# Fitting a minibinder to a Streptomyces I36 protein

How does a small helical protein grip a surface that is part oily and part charged? This site on a Streptomyces peptidase inhibitor family I36 protein combines tyrosine-rich strands, basic side chains and a proline-rich tail. A partner has to cover nonpolar surface while compensating any polar groups it takes out of water.

Target sequence: MAIVATAAAALATAGLASAPAASAYDYNGCGWPRVCFYLTDSDWNNSKPTAAYQDVTNYYQDLGSKSRGANKVRNTRNDDRVYLRYVDQYSVTYYACLKPNQTSNFSSTSTVTGIKIDTQSTCPPPL

Starting binder, 69 residues: SFMKELAKLPPSEKKEAALKKFRELVKAYPGDYPEIFSIFKRSLAAVLPPGEARSLAEALEREKERLSQ

Predicted complex (target, then binder):
């Protein structure tokens, strides 16, 4: 009966207690697990996100008035990439992939319009 | 970057190089066909003359449709 006493080496993750990752997630007023939008550079500089999203979806969520056309988008997730849909000044649709713990910037000629958070952690490499 | 190297290739070699890279990306990121195509198309337009960029984008779009069927 009791040969269950294989004390698996406690992969004691005691080393994991050395530094909490929580402080690395708070960036310009945005913390895990949020993807935060900043309508203006002032919002970014003052650490005042104007909208946040955290739902993982298999479709693009349309952005609302506090996120559409944001100048900055910050992904505070550690393992999940974010696709952002945007349009240029000619209404041509594009997509950008925002890596975990990265920030995207949008110029005045680009309007971000949609977000899709998914569970893959890697983006296609830059071309 | 890939686009810098693509732009340096002779015109006769650009289409196959672009197709090869696109297939590699789609294999590495299954299900991302629309996003990969969009990124590629934008990148081509940034480094190539409009006619050449359009010709390559058309080839990539045909390949995207084959892969999504």
């Amino acid at each position: 009966m009791a040969i269950v006493a294989t004390a698996a080496a406690a992969l004691a993750t005691a080393g994991l207690a050395s530094a909490p990752a929580a402080s690395a997630y708070d960036y310009n007023g945005c913390g895990w697990p949020r993807v935060c939008f900043y309508l203006t550079d002032s919002d970014w500089n003052n650490s005042k996100p104007t909208a946040a999203y955290q739902d993982v979806t298999n479709y693009y969520q349309d952005l609302g008035s506090k996120s559409r056309g944001a100048n900055k988008v910050r992904n505070t997730r550690n393992d999940d990439r974010v696709y952002l849909r945007y349009v240029d000044q000619y209404s041509v649709t594009y997509y950008a992939c925002l890596k975990p713990n990265q920030t995207s910037n949008f110029s005045s000629t680009s309007t971000v319009t949609g977000i899709k958070i998914d569970t893959q952690s890697t983006c296609p490499p830059p071309l | 970057s890939f686009m810098k190297e693509l732009a340096k290739l002779p015109p006769s070699e650009k289409k196959e190089a672009a197709l090869k890279k696109f297939r590699e990306l789609v294999k590495a990121y299954p299900g991302d066909y629309p996003e990969i195509f969009s990124i590629f198309k934008r990148s081509l337009a940034a480094v190539l003359p409009p006619g050449e960029a359009r010709s390559l984008a058309e080839a990539l779009e045909r390949e995207k449709e084959r892969l999504s069927q």

All structures and binding effects here come from computer modelling, not from measurement.

In the starting model, the binder's third helix and the loop before it meet the target's strands, while all three helices touch the tail. Each round mutates the best design so far, and only improvements carry forward.

## Round 1: p.Pro34Ile

Would one expect p.Pro34Ile to bind less well than the starting design?

Prediction: Yes, far weaker binding is expected. Binder Pro34, in helix 3, only grazes target Tyr95. With isoleucine, the model finds no reliable binding arrangement, a loss that this faint contact does not explain.

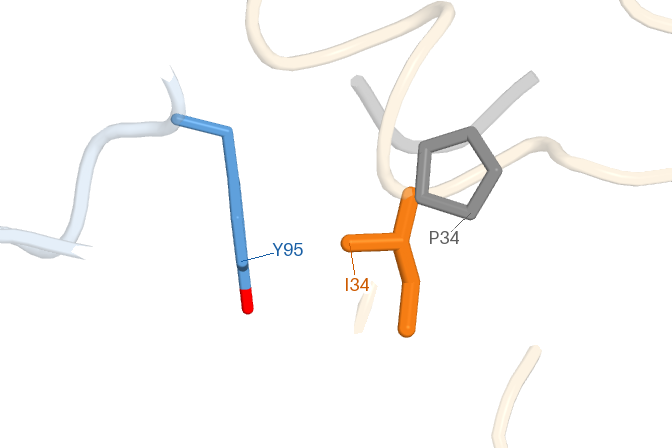
Binder p.Pro34Ile beside target Tyr95, with the old side chain gray, the new one orange and target residues blue. Each close-up shows one of several predicted models, with close polar atoms joined by dashes; the text follows the consensus of the predictions, so the two can differ.

## Round 2: p.Phe2Leu

The bar is to match the starting design. Does p.Phe2Leu clear it?

Prediction: No, it falls short. Binder Phe2, in helix 1, rests against target Leu127, and the leucine variant cannot be placed with confidence. The smaller side chain may fit the tail less well here.

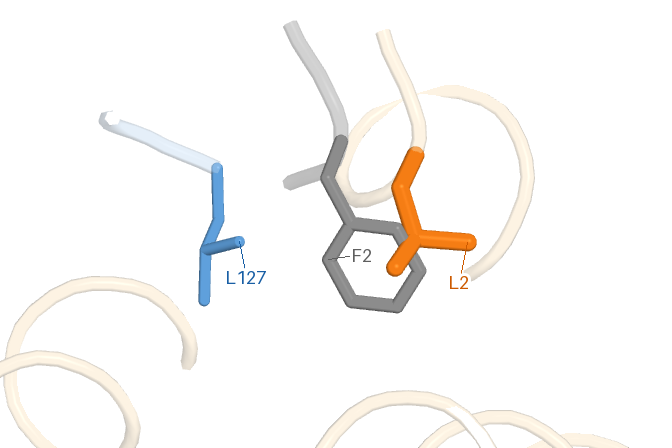
Binder p.Phe2Leu beside target Leu127.

## Round 3: p.Phe37Ala

Is the binder worse after p.Phe37Ala?

Prediction: No, it should bind about the same. Neither residue at this helix 3 position keeps steady contact with the target, which may be why the ring is dispensable. The starting design stays.

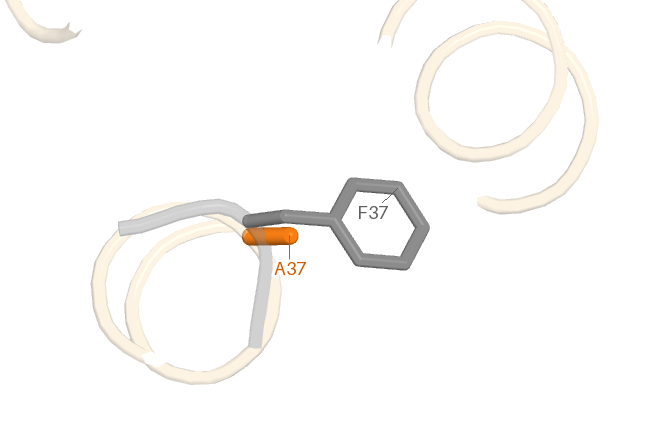
Binder p.Phe37Ala, with no target residue near enough to draw.

## Round 4: p.Phe40Met

Would one anticipate weaker binding from p.Phe40Met?

Prediction: No, one would anticipate better binding. Both side chains reach from helix 3 to target Leu127, while binder Tyr29 loses its contact with target Pro125. Flexible methionine may accommodate the leucine better than a rigid ring does. Met40 carries forward.

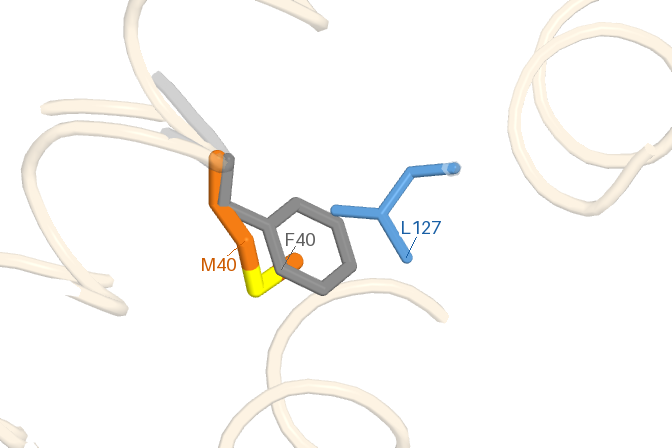
Binder p.Phe40Met beside target Leu127.

## Round 5: p.Leu25Ala

Does p.Leu25Ala at least match the best design so far?

Prediction: No, it falls far short. Binder Leu25, in helix 2, lies against target Pro125 and Leu127. Alanine yields no convincing complex, perhaps because a methyl group is too small to support the tail or neighboring helices.

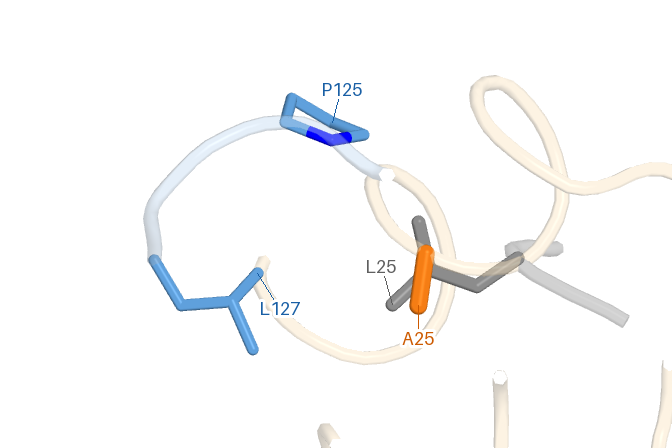
Binder p.Leu25Ala, overlaid on the earlier design's pose, with target Pro125 and Leu127.

## Round 6: p.Asp32Gln and p.Arg42Gln

Is the binder worse with both p.Asp32Gln and p.Arg42Gln?

Prediction: Yes, modelled binding is much worse. In the binder's loop, Asp32 forms a salt bridge with target Arg81 and both touches and hydrogen-bonds to target Tyr83. Binder Arg42, in helix 3, hydrogen-bonds to target Tyr86 and leans on Tyr94. With both charges removed, placement becomes uncertain, and neither mutation can be blamed alone.

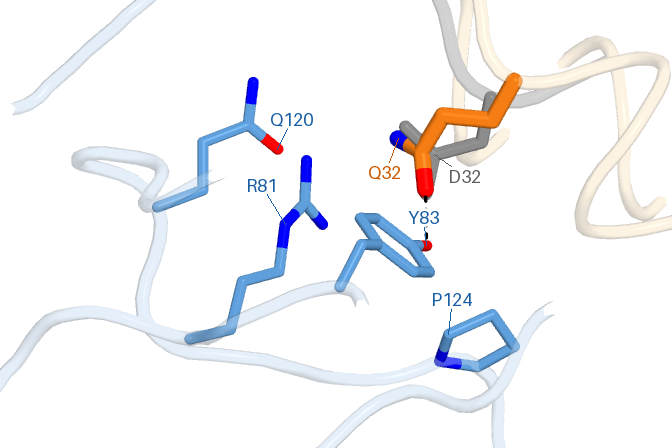
Binder p.Asp32Gln with target Arg81, Tyr83, Gln120 and Pro124.

## Round 7: p.Glu35Gln

Should we expect p.Glu35Gln to weaken binding?

Prediction: Yes, a large loss is expected. Binder Glu35, in helix 3, forms a salt bridge with target Lys116, hydrogen-bonds to Tyr60, and nestles among Tyr60, Tyr83 and Tyr95. Glutamine has nearly the same shape but gives no dependable complex, suggesting that the charge matters.

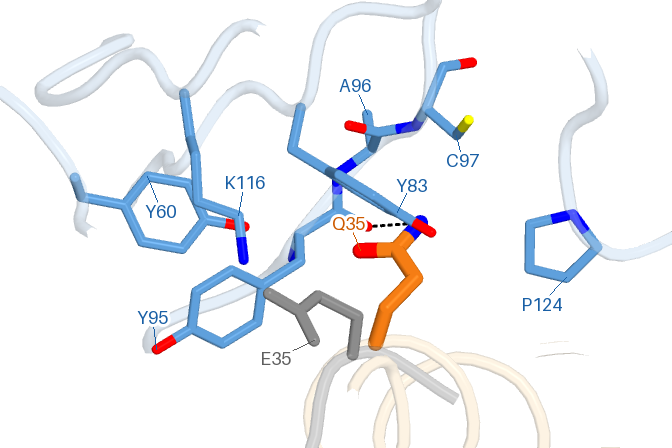
Binder p.Glu35Gln among target residues including Tyr60, Tyr83, Tyr95 and Lys116.

## Round 8: p.Asp32Phe

Does p.Asp32Phe meet the standard of the best design so far?

Prediction: No, it misses by a wide margin. Phenylalanine cannot reproduce the loop aspartate's salt bridge to target Arg81 or hydrogen bond to Tyr83, and the model settles on no clear arrangement. Lost polarity, added bulk or both could be responsible.

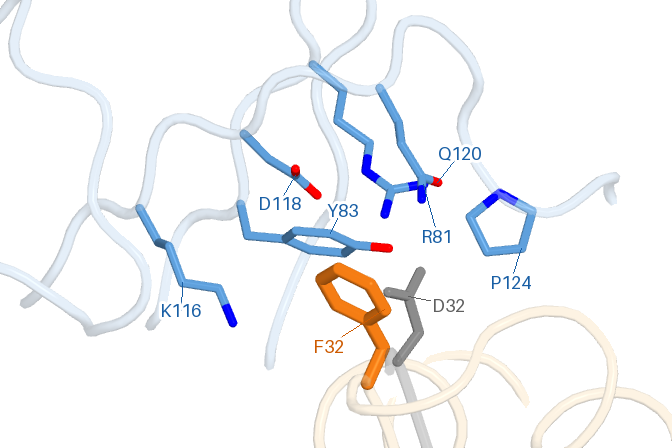
Binder p.Asp32Phe among target residues including Arg81, Tyr83 and Lys116.

## Round 9: p.Glu35Asp

Does p.Glu35Asp make this a poorer binder?

Prediction: Yes, predicted binding is far worse. Aspartate keeps the charge but is one carbon shorter, and the binder loses its well-defined placement. Alongside round 7, this suggests that engaging target Lys116 and Tyr60 takes reach as well as charge.

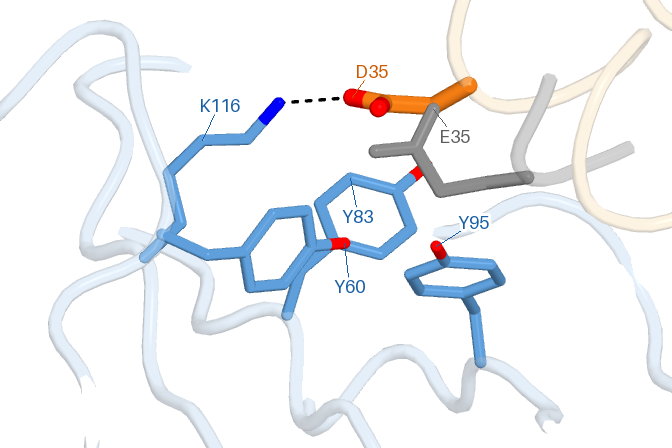
Binder p.Glu35Asp with target Tyr60, Tyr83, Tyr95 and Lys116.

## Round 10: p.Ser1Asp

Would one anticipate p.Ser1Asp binding less well than the best design so far?

Prediction: Yes, much weaker binding is anticipated. The binder's first residue only brushes target Leu127, whether it is serine or aspartate. The contacts leave this drop unexplained.

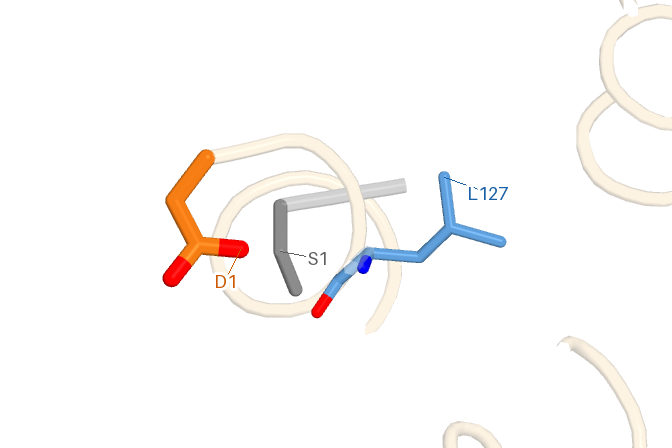
Binder p.Ser1Asp beside target Leu127.

## Round 11: p.Arg42Met

Can p.Arg42Met hold its own against the best design so far?

Prediction: Yes, it roughly matches it. Methionine gives up the hydrogen bond to target Tyr86 but still lies against Tyr94, and binder Lys21 gains contact with target Leu127. Nonpolar contact may suffice at position 42, though without an improvement Arg42 stays.

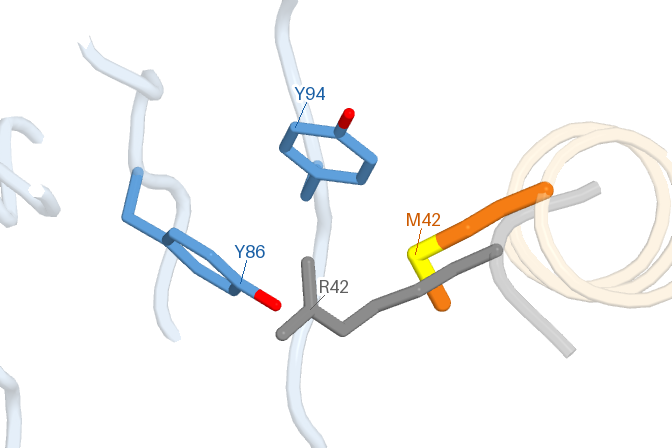
Binder p.Arg42Met with target Tyr86 and Tyr94.

## Round 12: p.Phe2Gln and p.Asp32Glu

Is the binder worse after p.Phe2Gln and p.Asp32Glu together?

Prediction: No, computed binding is about the same. Binder Glu32 preserves aspartate's interactions with target Arg81 and Tyr83. Binder Phe2 by now only skims target Leu127, whereas Gln2 rests on it and forms a backbone hydrogen bond. Binder Ser1 and Met3 also gain hydrogen bonds to that leucine's backbone, and binder Pro34 meets target Tyr95. The extra contacts bring no net benefit, so neither mutation is kept.

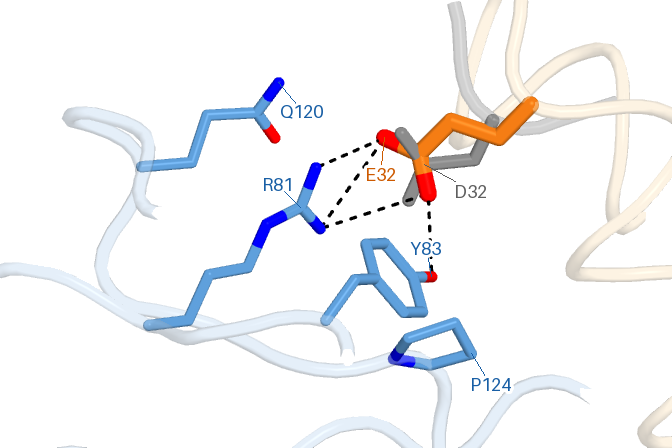
Binder p.Asp32Glu with target Arg81, Tyr83, Gln120 and Pro124.

## Round 13: p.Ser12Glu and p.Pro34Ile

Would one expect p.Ser12Glu with p.Pro34Ile to weaken binding?

Prediction: No, better binding is expected. Binder Ile34 sits against target Tyr95, where proline has no lasting contact. Position 12, in helix 2, makes no steady target contact before or after, and binder Leu25 loses touch with target Leu127.

Isoleucine plausibly suits the tyrosine ring, yet the same mutation fares very badly in round 1. Glu12, Met40 or both may change its effect, so neither new mutation earns sole credit. Both carry forward.

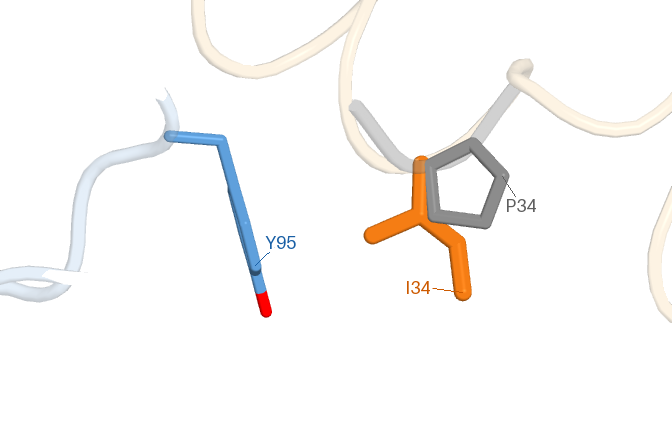
Binder p.Pro34Ile beside target Tyr95.

## Round 14: p.Glu35Pro

Does p.Glu35Pro clear the bar set by the best design so far?

Prediction: No, it falls far below. Proline still touches target Tyr83 and Tyr95 but loses the polar links to Tyr60 and Lys116. Binder Tyr29 also loses a hydrogen bond to target Thr122. Nonpolar contact alone seems insufficient here, and proline may also distort the helix.

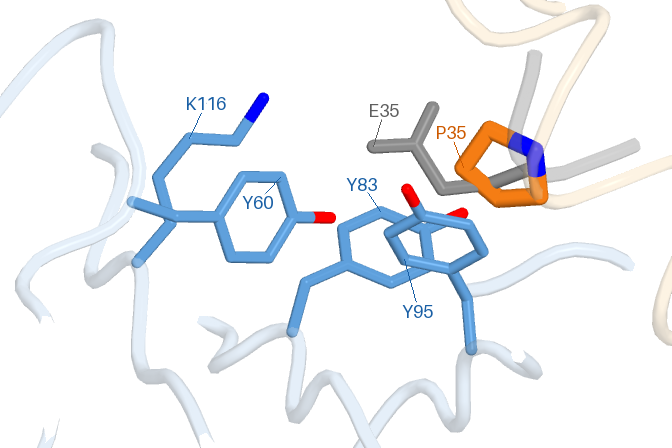
Binder p.Glu35Pro with target Tyr60, Tyr83, Tyr95 and Lys116.

## Round 15: p.Ile39Phe

Is this a worse binder after p.Ile39Phe?

Prediction: No, it is predicted to bind better. Binder Ile39, in helix 3, hardly reaches target Tyr95 and Leu127. Phenylalanine presses against target Tyr83, Tyr95 and Pro124, while binder Ser43 gains contact with target Leu127. The larger ring appears to fill space between strands and tail. Phe39 carries forward.

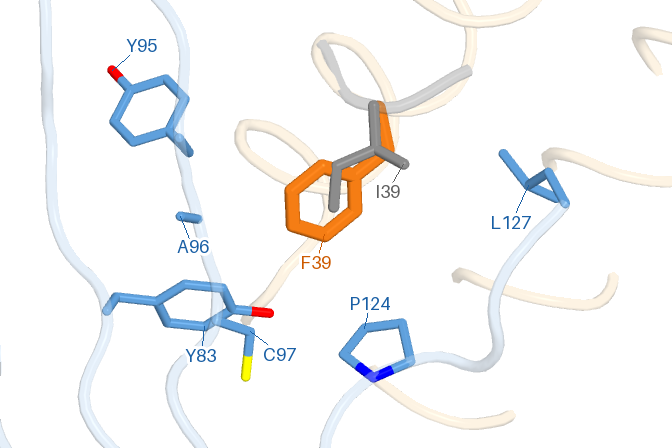
Binder p.Ile39Phe among target residues including Tyr83, Tyr95, Pro124 and Leu127.

## Round 16: p.Lys8Ser

Would one anticipate weaker binding with p.Lys8Ser?

Prediction: No, comparable binding is anticipated. Neither lysine nor serine at this helix 1 position engages the target consistently, which probably explains the indifference. Lys8 stays.

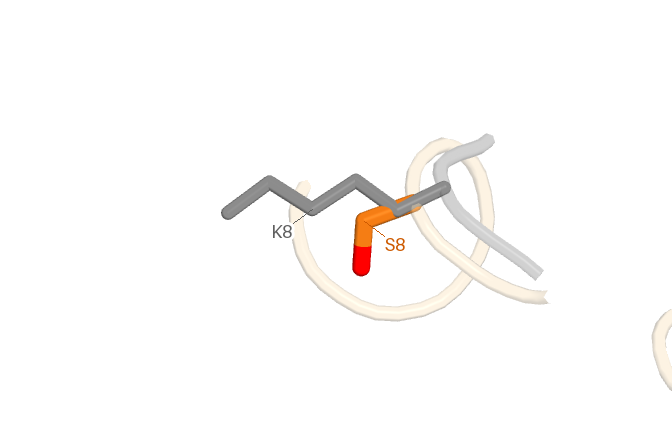
Binder p.Lys8Ser, with no target residue near enough to draw.

## Round 17: p.Asp32Asn and p.Glu35Met

With p.Asp32Asn and p.Glu35Met, does the binder measure up to the best design so far?

Prediction: No, it falls far short. The acids that pair with target Arg81 and Lys116 both become neutral, and no credible complex emerges. Losing those salt bridges is a likely cause, though the mutations' effects cannot be separated.

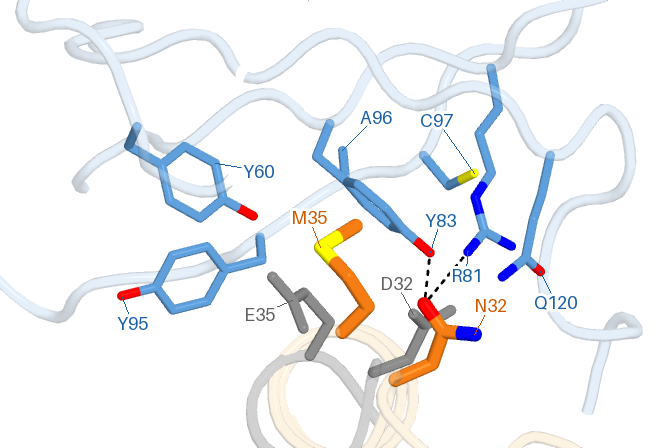
Binder p.Glu35Met and p.Asp32Asn among target residues including Tyr60, Arg81, Tyr83 and Tyr95.

## The resulting design

The best design overall combines p.Ser12Glu, p.Pro34Ile, p.Ile39Phe and p.Phe40Met. It is predicted to bind far better than the start, with a confidently modelled interface.

Final sequence: SFMKELAKLPPEEKKEAALKKFRELVKAYPGDYIEIFSFMKRSLAAVLPPGEARSLAEALEREKERLSQ

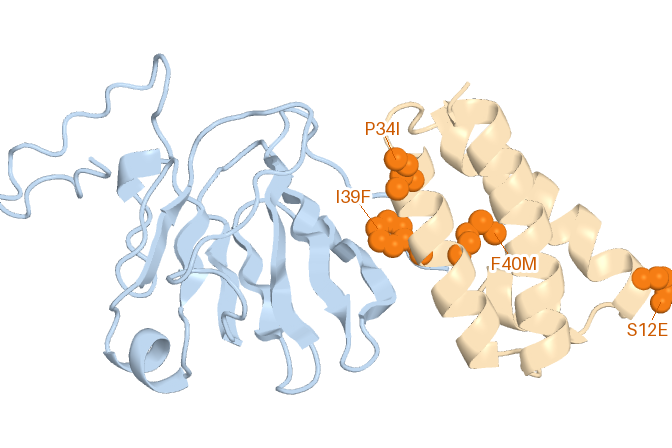
The whole final complex, with the target pale blue, the binder pale orange and side chains that differ from the start as orange spheres.

## What this target wants

The predictions favor well-placed acids surrounded by nonpolar contact. At binder position 35, glutamate appears to supply the charge and reach for target Lys116 and Tyr60. Position 32 favors an acid facing target Arg81 and Tyr83: aspartate, or possibly glutamate, which is tested only in a pair.

Around them, the models favor an aromatic ring at binder position 39, methionine at 40 against target Leu127, and leucine at 25 against target Pro125. Binder Ile34 covers target Tyr95 but is favored only in the design carrying Glu12 and Met40. Position 42 accepts arginine or methionine along target Tyr94. Binder Tyr29 holds the backbone of target Cys123, though its importance is untested.

The predictions argue against removing either acid's charge, shortening Glu35, trimming Leu25 to alanine, or introducing Asp1 or Leu2. They favor judging each mutation in the sequence that will carry it, since extra contacts alone need not improve modelled binding.